Student: A polar glutamine stands out on a largely hydrophobic, helical patch of this target, succinate dehydrogenase from Rhodobacterales. What does a nanobody need to fit there?

The target sequence is: MTKLAAFLLLALAACTPASRDDLTRAAAKTAIRPILADKLPGVPVEPAIDCVIDNANSNELLSLAADSVTGPTASTRQIVTTIVSRTGTIQCLATRGLPALLR

The starting nanobody is: QVQLVETGGGLVQPGGSLRLSCTASGFTFGDYLMNWVRQAPGKGLEWLSSIFGDDGHATYADSVKGRFTISRDNAKNTLYLQMNSLQPDDTAVYFCARFEITPDIDIRLYWGQGTQVTVSS

Predicted structure:
Amino acid sequence: MTKLAAFLLLALAACTPASRDDLTRAAAKTAIRPILADKLPGVPVEPAIDCVIDNANSNELLSLAADSVTGPTASTRQIVTTIVSRTGTIQCLATRGLPALLR
Amino acid sequence: QVQLVETGGGLVQPGGSLRLSCTASGFTFGDYLMNWVRQAPGKGLEWLSSIFGDDGHATYADSVKGRFTISRDNAKNTLYLQMNSLQPDDTAVYFCARFEITPDIDIRLYWGQGTQVTVSS
């Protein structure tokens, strides 16, 4: 087991639910970043990632985090599509994205 | 076929008010996030305000917050922008736009033809 793998396992074994949620969210962000950067090039990528992650449910976050390990799949894109169809995500992306996209 | 038609523009003195209207057809108006955008002479497009179809939540650019009010009447398929305390810098063509994120994760804007607002003493 590599030092990186040992570090990741130790981080996942962190004592608090908040620390595990933080790691899950960070991994989920890694999985979706290339999709959003490719699909929404006029939108600042970090705010767009936050819009998606903040509107994802727990099961979706876990699935996206798993995809960061295996690489993005059609399932990854389908999960993102489901999240971006939500009213909260649409409002977030419009507010954060339209000022930059329209420039 | 999606159509958006803006009306209500005109000439107004500084400090004055105008109400813009946008009549929509060709889609289920209440299901969409609607927007006002403007383009001042020699400048790019500026997003002003958005309103959601289902619950009427509105957002505003800092430049117009407190002076402009977006609203909608879904029964009349009409979007409104009440503009108060108008200044010469508000002179622009004002556009109504429908925002959409497609299933292929693409942003689309459908535009009207625009209505001219001129604020001049």

Tutor: Every structure and outcome here is computed, not measured. Numbering runs sequentially along each chain, without an antibody scheme, and mutations are always in the binder.

Student: Quick check on F52D with I105V: predicted gain, loss, or wash?

Tutor: Gain, making this the current lead. In CDR2, F52 lies against target T87, I90 and that glutamine, Q91, while aspartate keeps only T87. In CDR3, the smaller valine keeps target K39 and trades V80 and T81 for L40. Binder D54 gains a hydrogen bond to target T87, binder T59 meets target T95, and binder L33 leaves target A94. Neither mutation earns separate credit.

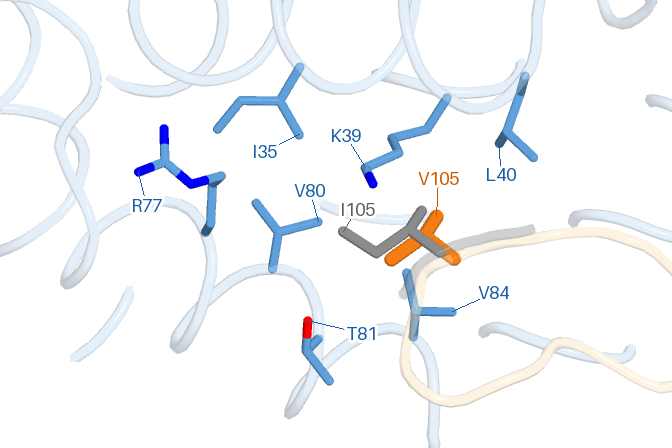
I105V near target K39, L40, V80 and T81, with the old side chain gray, the new one orange and target residues blue. Here and below, any dashes link polar atoms that lie close in one sampled model; the text goes by what most predictions agree on, which may be fewer bonds.

Student: Say whether L109I hurts or helps predicted binding.

Tutor: It hurts greatly. CDR3's L109 rests on target L98, and the mutant has no reliable placement. Isoleucine is equally hydrophobic but branches nearer the backbone, so shape probably matters.

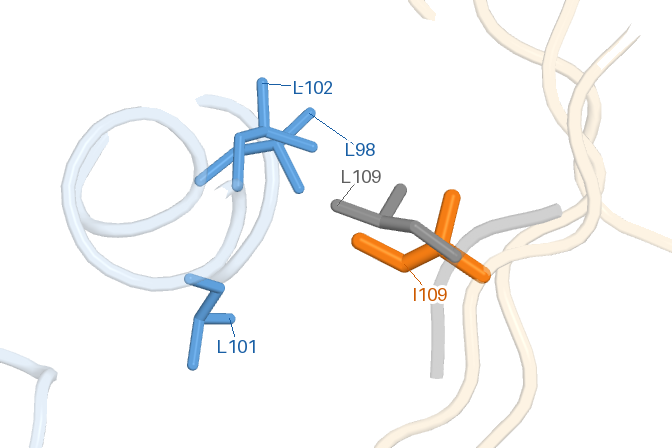
L109I beside target L98, L101 and L102.

Student: Is H57S expected to make the binder stick better?

Tutor: No, much worse. CDR2's H57 presses against target Q91 and makes a backbone hydrogen bond with it. Serine yields no convincing complex, perhaps because it is too short to cover the glutamine.

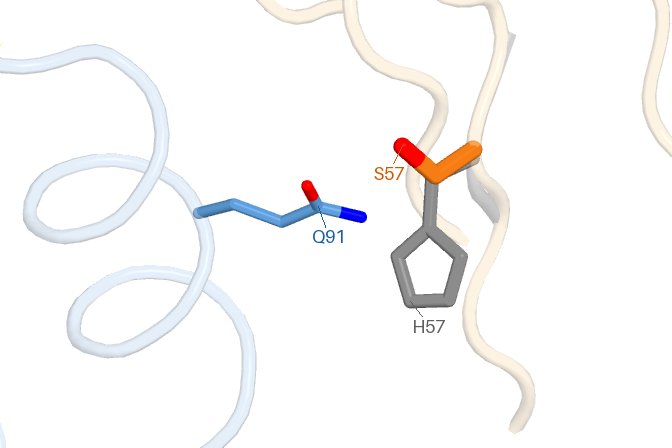
H57S beside target Q91.

Student: True or false: H57Q with V105L would favor modelled binding over the current lead.

Tutor: False; the pair disfavors it. Binder Q57 keeps the backbone bond to target Q91 but loses the packing, and binder L105 exchanges target L40 for V84. Binder I101 also loses target I90, and binder D104 loses its backbone hydrogen bond to target K39, suggesting that CDR3 shifts.

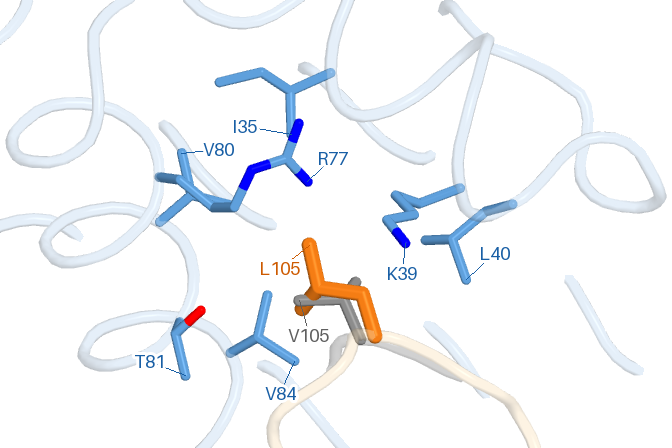
V105L among target K39, L40 and V84.

Student: Is D52L with D104T predicted to be better, worse, or the same?

Tutor: Far worse. In the lead, these aspartates contact target T87 and K39, respectively. The mutant sheds both negative charges and finds no dependable fit, and either change could be responsible.

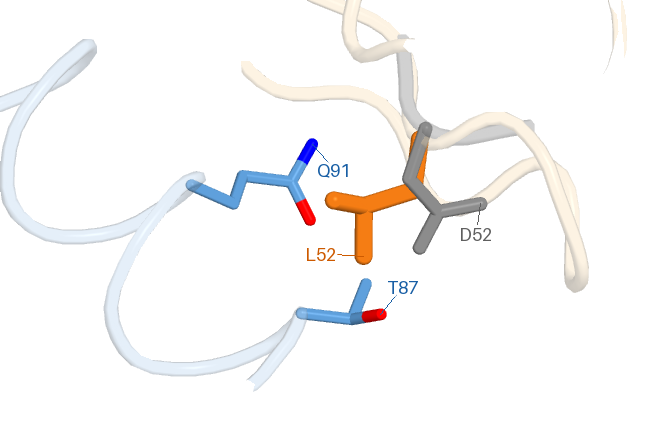
D52L overlaid on the earlier design's pose, near target T87 and Q91.

Student: Does L33A with I107F lose or gain predicted affinity?

Tutor: It loses heavily. CDR1's L33 covers target I90 and Q91, while CDR3's I107 sits against target L40 and L101. Alanine may leave a gap and phenylalanine may crowd its neighbors, but there is no trustworthy structure to check.

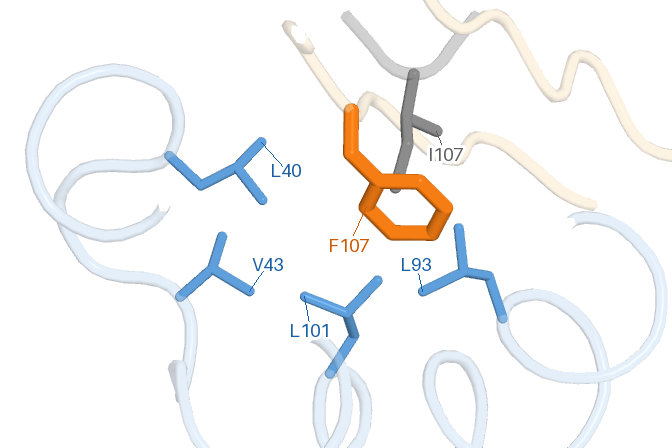
I107F among target L40, V43, L93 and L101.

Student: S50M with F99L: computed gain, loss, or wash?

Tutor: A large loss, with no settled binding arrangement. CDR3's F99 spans target I90, L93, A94 and L98, whereas CDR2's S50 only grazes target Q91 and A94. Leucine may underfill the ring's space, or methionine may lack room.

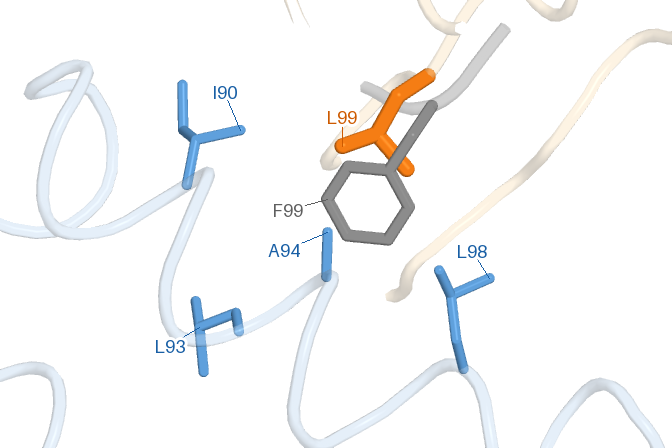
F99L facing target I90, L93, A94 and L98.

Student: Does S50D with D104G hurt or help modelled binding?

Tutor: It hurts badly, leaving the binder's placement uncertain. Aspartate might bury a charge near target Q91 and A94, while glycine might loosen the loop that bonds to target K39.

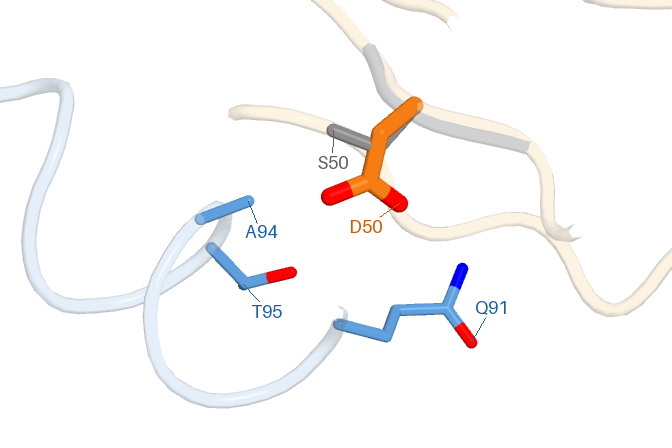
S50D overlaid on the earlier design's pose, near target Q91, A94 and T95.

Student: Does T59S with V105M improve the predicted grip?

Tutor: No, it weakens it sharply. CDR2's T59 touches target Q91 and T95 and hydrogen-bonds to the latter. Serine, a methyl group smaller, makes just a hydrogen bond to Q91. Binder M105 adds target V80, yet binder I101 and D104 again lose their links to target I90 and K39. A local extra contact can accompany a poorer overall fit.

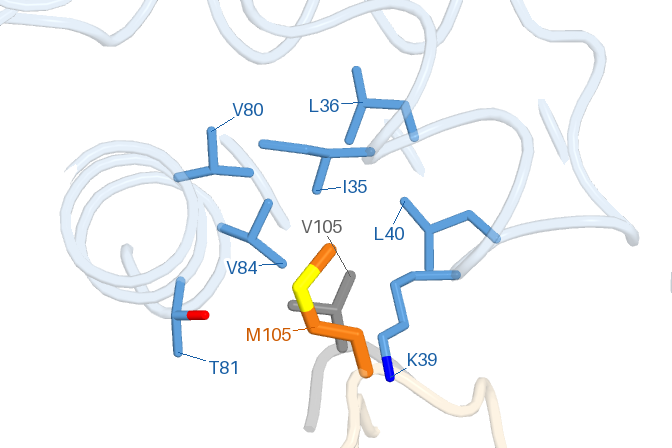
V105M near target K39, L40 and V80.

Student: True or false: D52L alone would favor predicted binding.

Tutor: False; it strongly disfavors it, and no credible complex emerges. In this lead, aspartate beside target T87 may support the local CDR2 arrangement in a way leucine cannot.

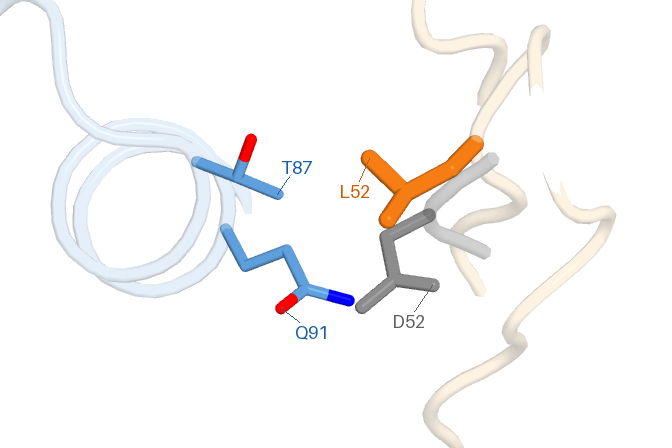
D52L beside target T87 and Q91.

Student: Is D52Y with L109F modelled as better, worse, or the same?

Tutor: Much worse. Aromatic rings replace the side chains touching target T87 and L98, and the binder has no clear seat. Excess bulk at either position is a plausible cause.

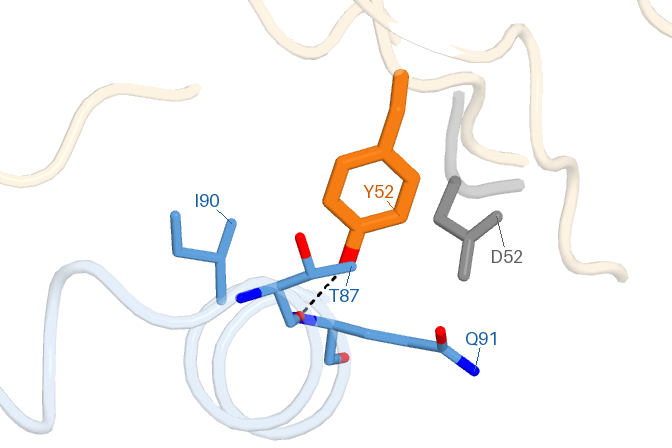
D52Y near target T87, I90 and Q91.

Student: Does D104T with L109Y lose or gain expected affinity?

Tutor: It loses a great deal, with no reliable docking. Tyrosine brings bulk and a hydroxyl toward hydrophobic target L98, and branched threonine could disturb the backbone bond to target K39. Their effects cannot be separated.

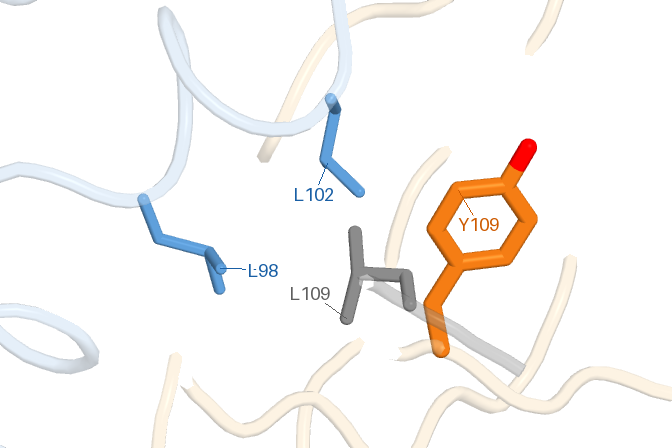
L109Y beside target L98 and L102.

Student: Quick check on D106E: predicted gain, loss, or wash?

Tutor: Gain, so it joins D52 and V105 in the current lead. Neither aspartate nor the longer glutamate at this CDR3 position touches the target steadily. Neighboring binder V105 picks up target V84, which hints at a loop adjustment, but the contacts do not fully explain the result.

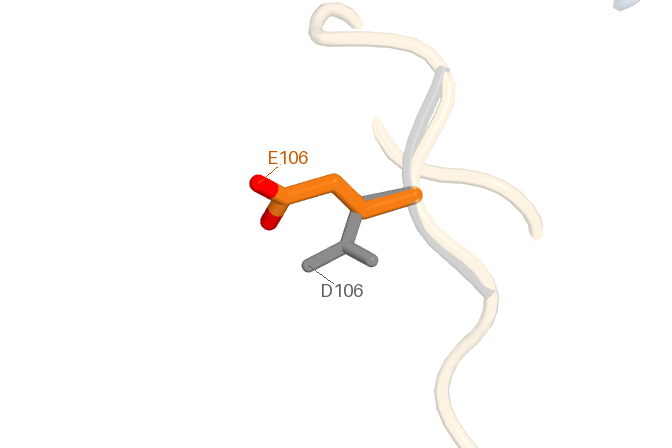
D106E, with no target residue close enough to draw.

Student: Say whether S50R with D104N hurts or helps computed binding.

Tutor: It hurts severely, and no convincing fit remains. Arginine may be too large for serine's place near target Q91 and A94, and asparagine removes a negative charge near target K39.

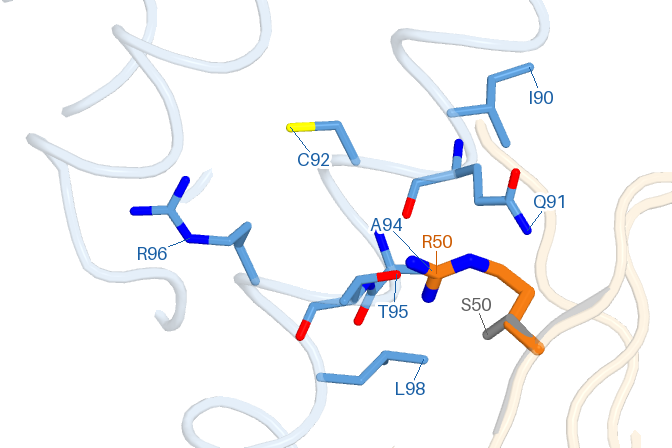
S50R overlaid on the earlier design's pose, near target Q91, A94 and T95.

Student: Is D52L with V105I expected to stick better?

Tutor: Yes, and it becomes the current lead. Binder L52 reaches target Q91 as well as T87, while binder I105 keeps target K39 and swaps L40 and V84 for V80 and T81. Binder S50 gains a hydrogen bond to target Q91, although binder H57 stops packing there and binder D54 lets go of target T87. D52L fares very badly alongside V105 and D106, so its value apparently depends on I105, E106 or both.

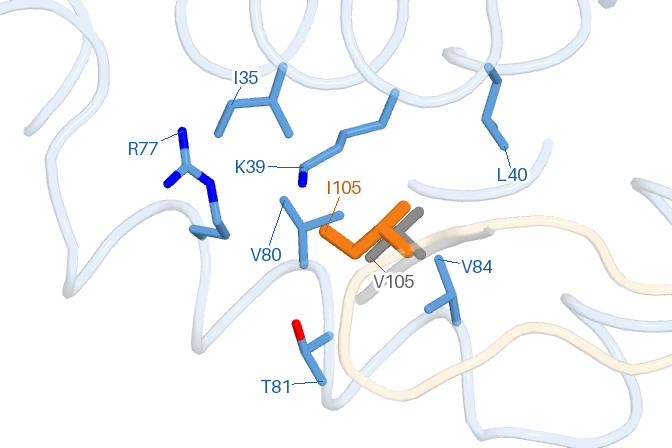
V105I among target K39, L40, V80, T81 and V84.

Student: True or false: H57R would favor predicted binding.

Tutor: False; it stays about the same, and the lead keeps histidine. Arginine retains the backbone bond to target Q91 and replaces histidine's other hydrogen bond with packing. Binder L33 gains target A94 while binder S50 loses its bond to target Q91, so the changes may cancel.

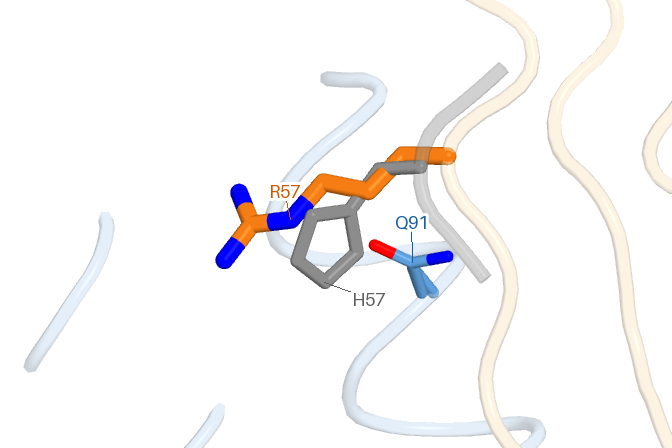
H57R beside target Q91.

Student: Which design ranks best overall?

Tutor: The one carrying F52L and D106E relative to the start, with isoleucine back at 105. It is predicted to bind far better than the starting nanobody, and its interface is modelled with confidence.

Its sequence is: QVQLVETGGGLVQPGGSLRLSCTASGFTFGDYLMNWVRQAPGKGLEWLSSILGDDGHATYADSVKGRFTISRDNAKNTLYLQMNSLQPDDTAVYFCARFEITPDIEIRLYWGQGTQVTVSS

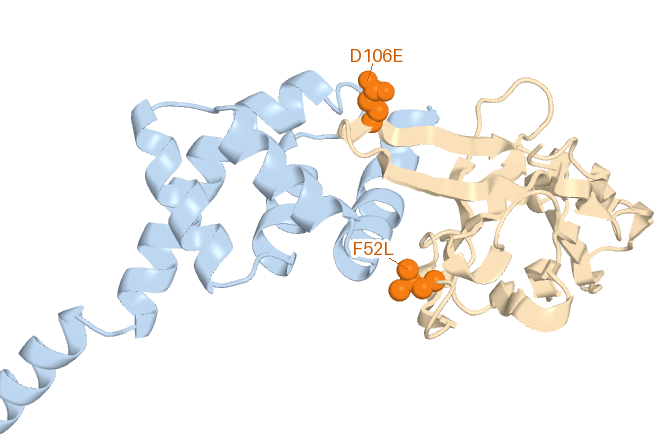
The whole final complex, with the target pale blue, the binder pale orange and the changed side chains, F52L and D106E, as orange spheres.

Student: What does this target want from a binder?

Tutor: The predictions favor closely fitted hydrophobic side chains in CDR3: aromatic F99 and aliphatic I101 over target I90 and L93, I105 against target K39, V80 and T81, I107 on target L40 and L101, and leucine at 109 on target L98. Binder P103 and D104 add backbone hydrogen bonds with target T81 and K39. Framework V37, L45 and W111 surround target L102, and framework W47 covers target T95, L98 and P99.

Around target Q91, they favor packing from binder L33 and L52 and hydrogen bonds from small S50 and from H57, where arginine is also tolerated. Binder T59 bonds to nearby target T95. Glutamate is preferred at binder position 106, and position 52 is best judged together with 105 and 106.

They argue directly against L109I and H57S. From paired mutations only, they also caution against bulk or charge at binder position 50, shrinking 33, 59 or 99, replacing D104, leucine or methionine at 105, and aromatic rings at 107 or 109.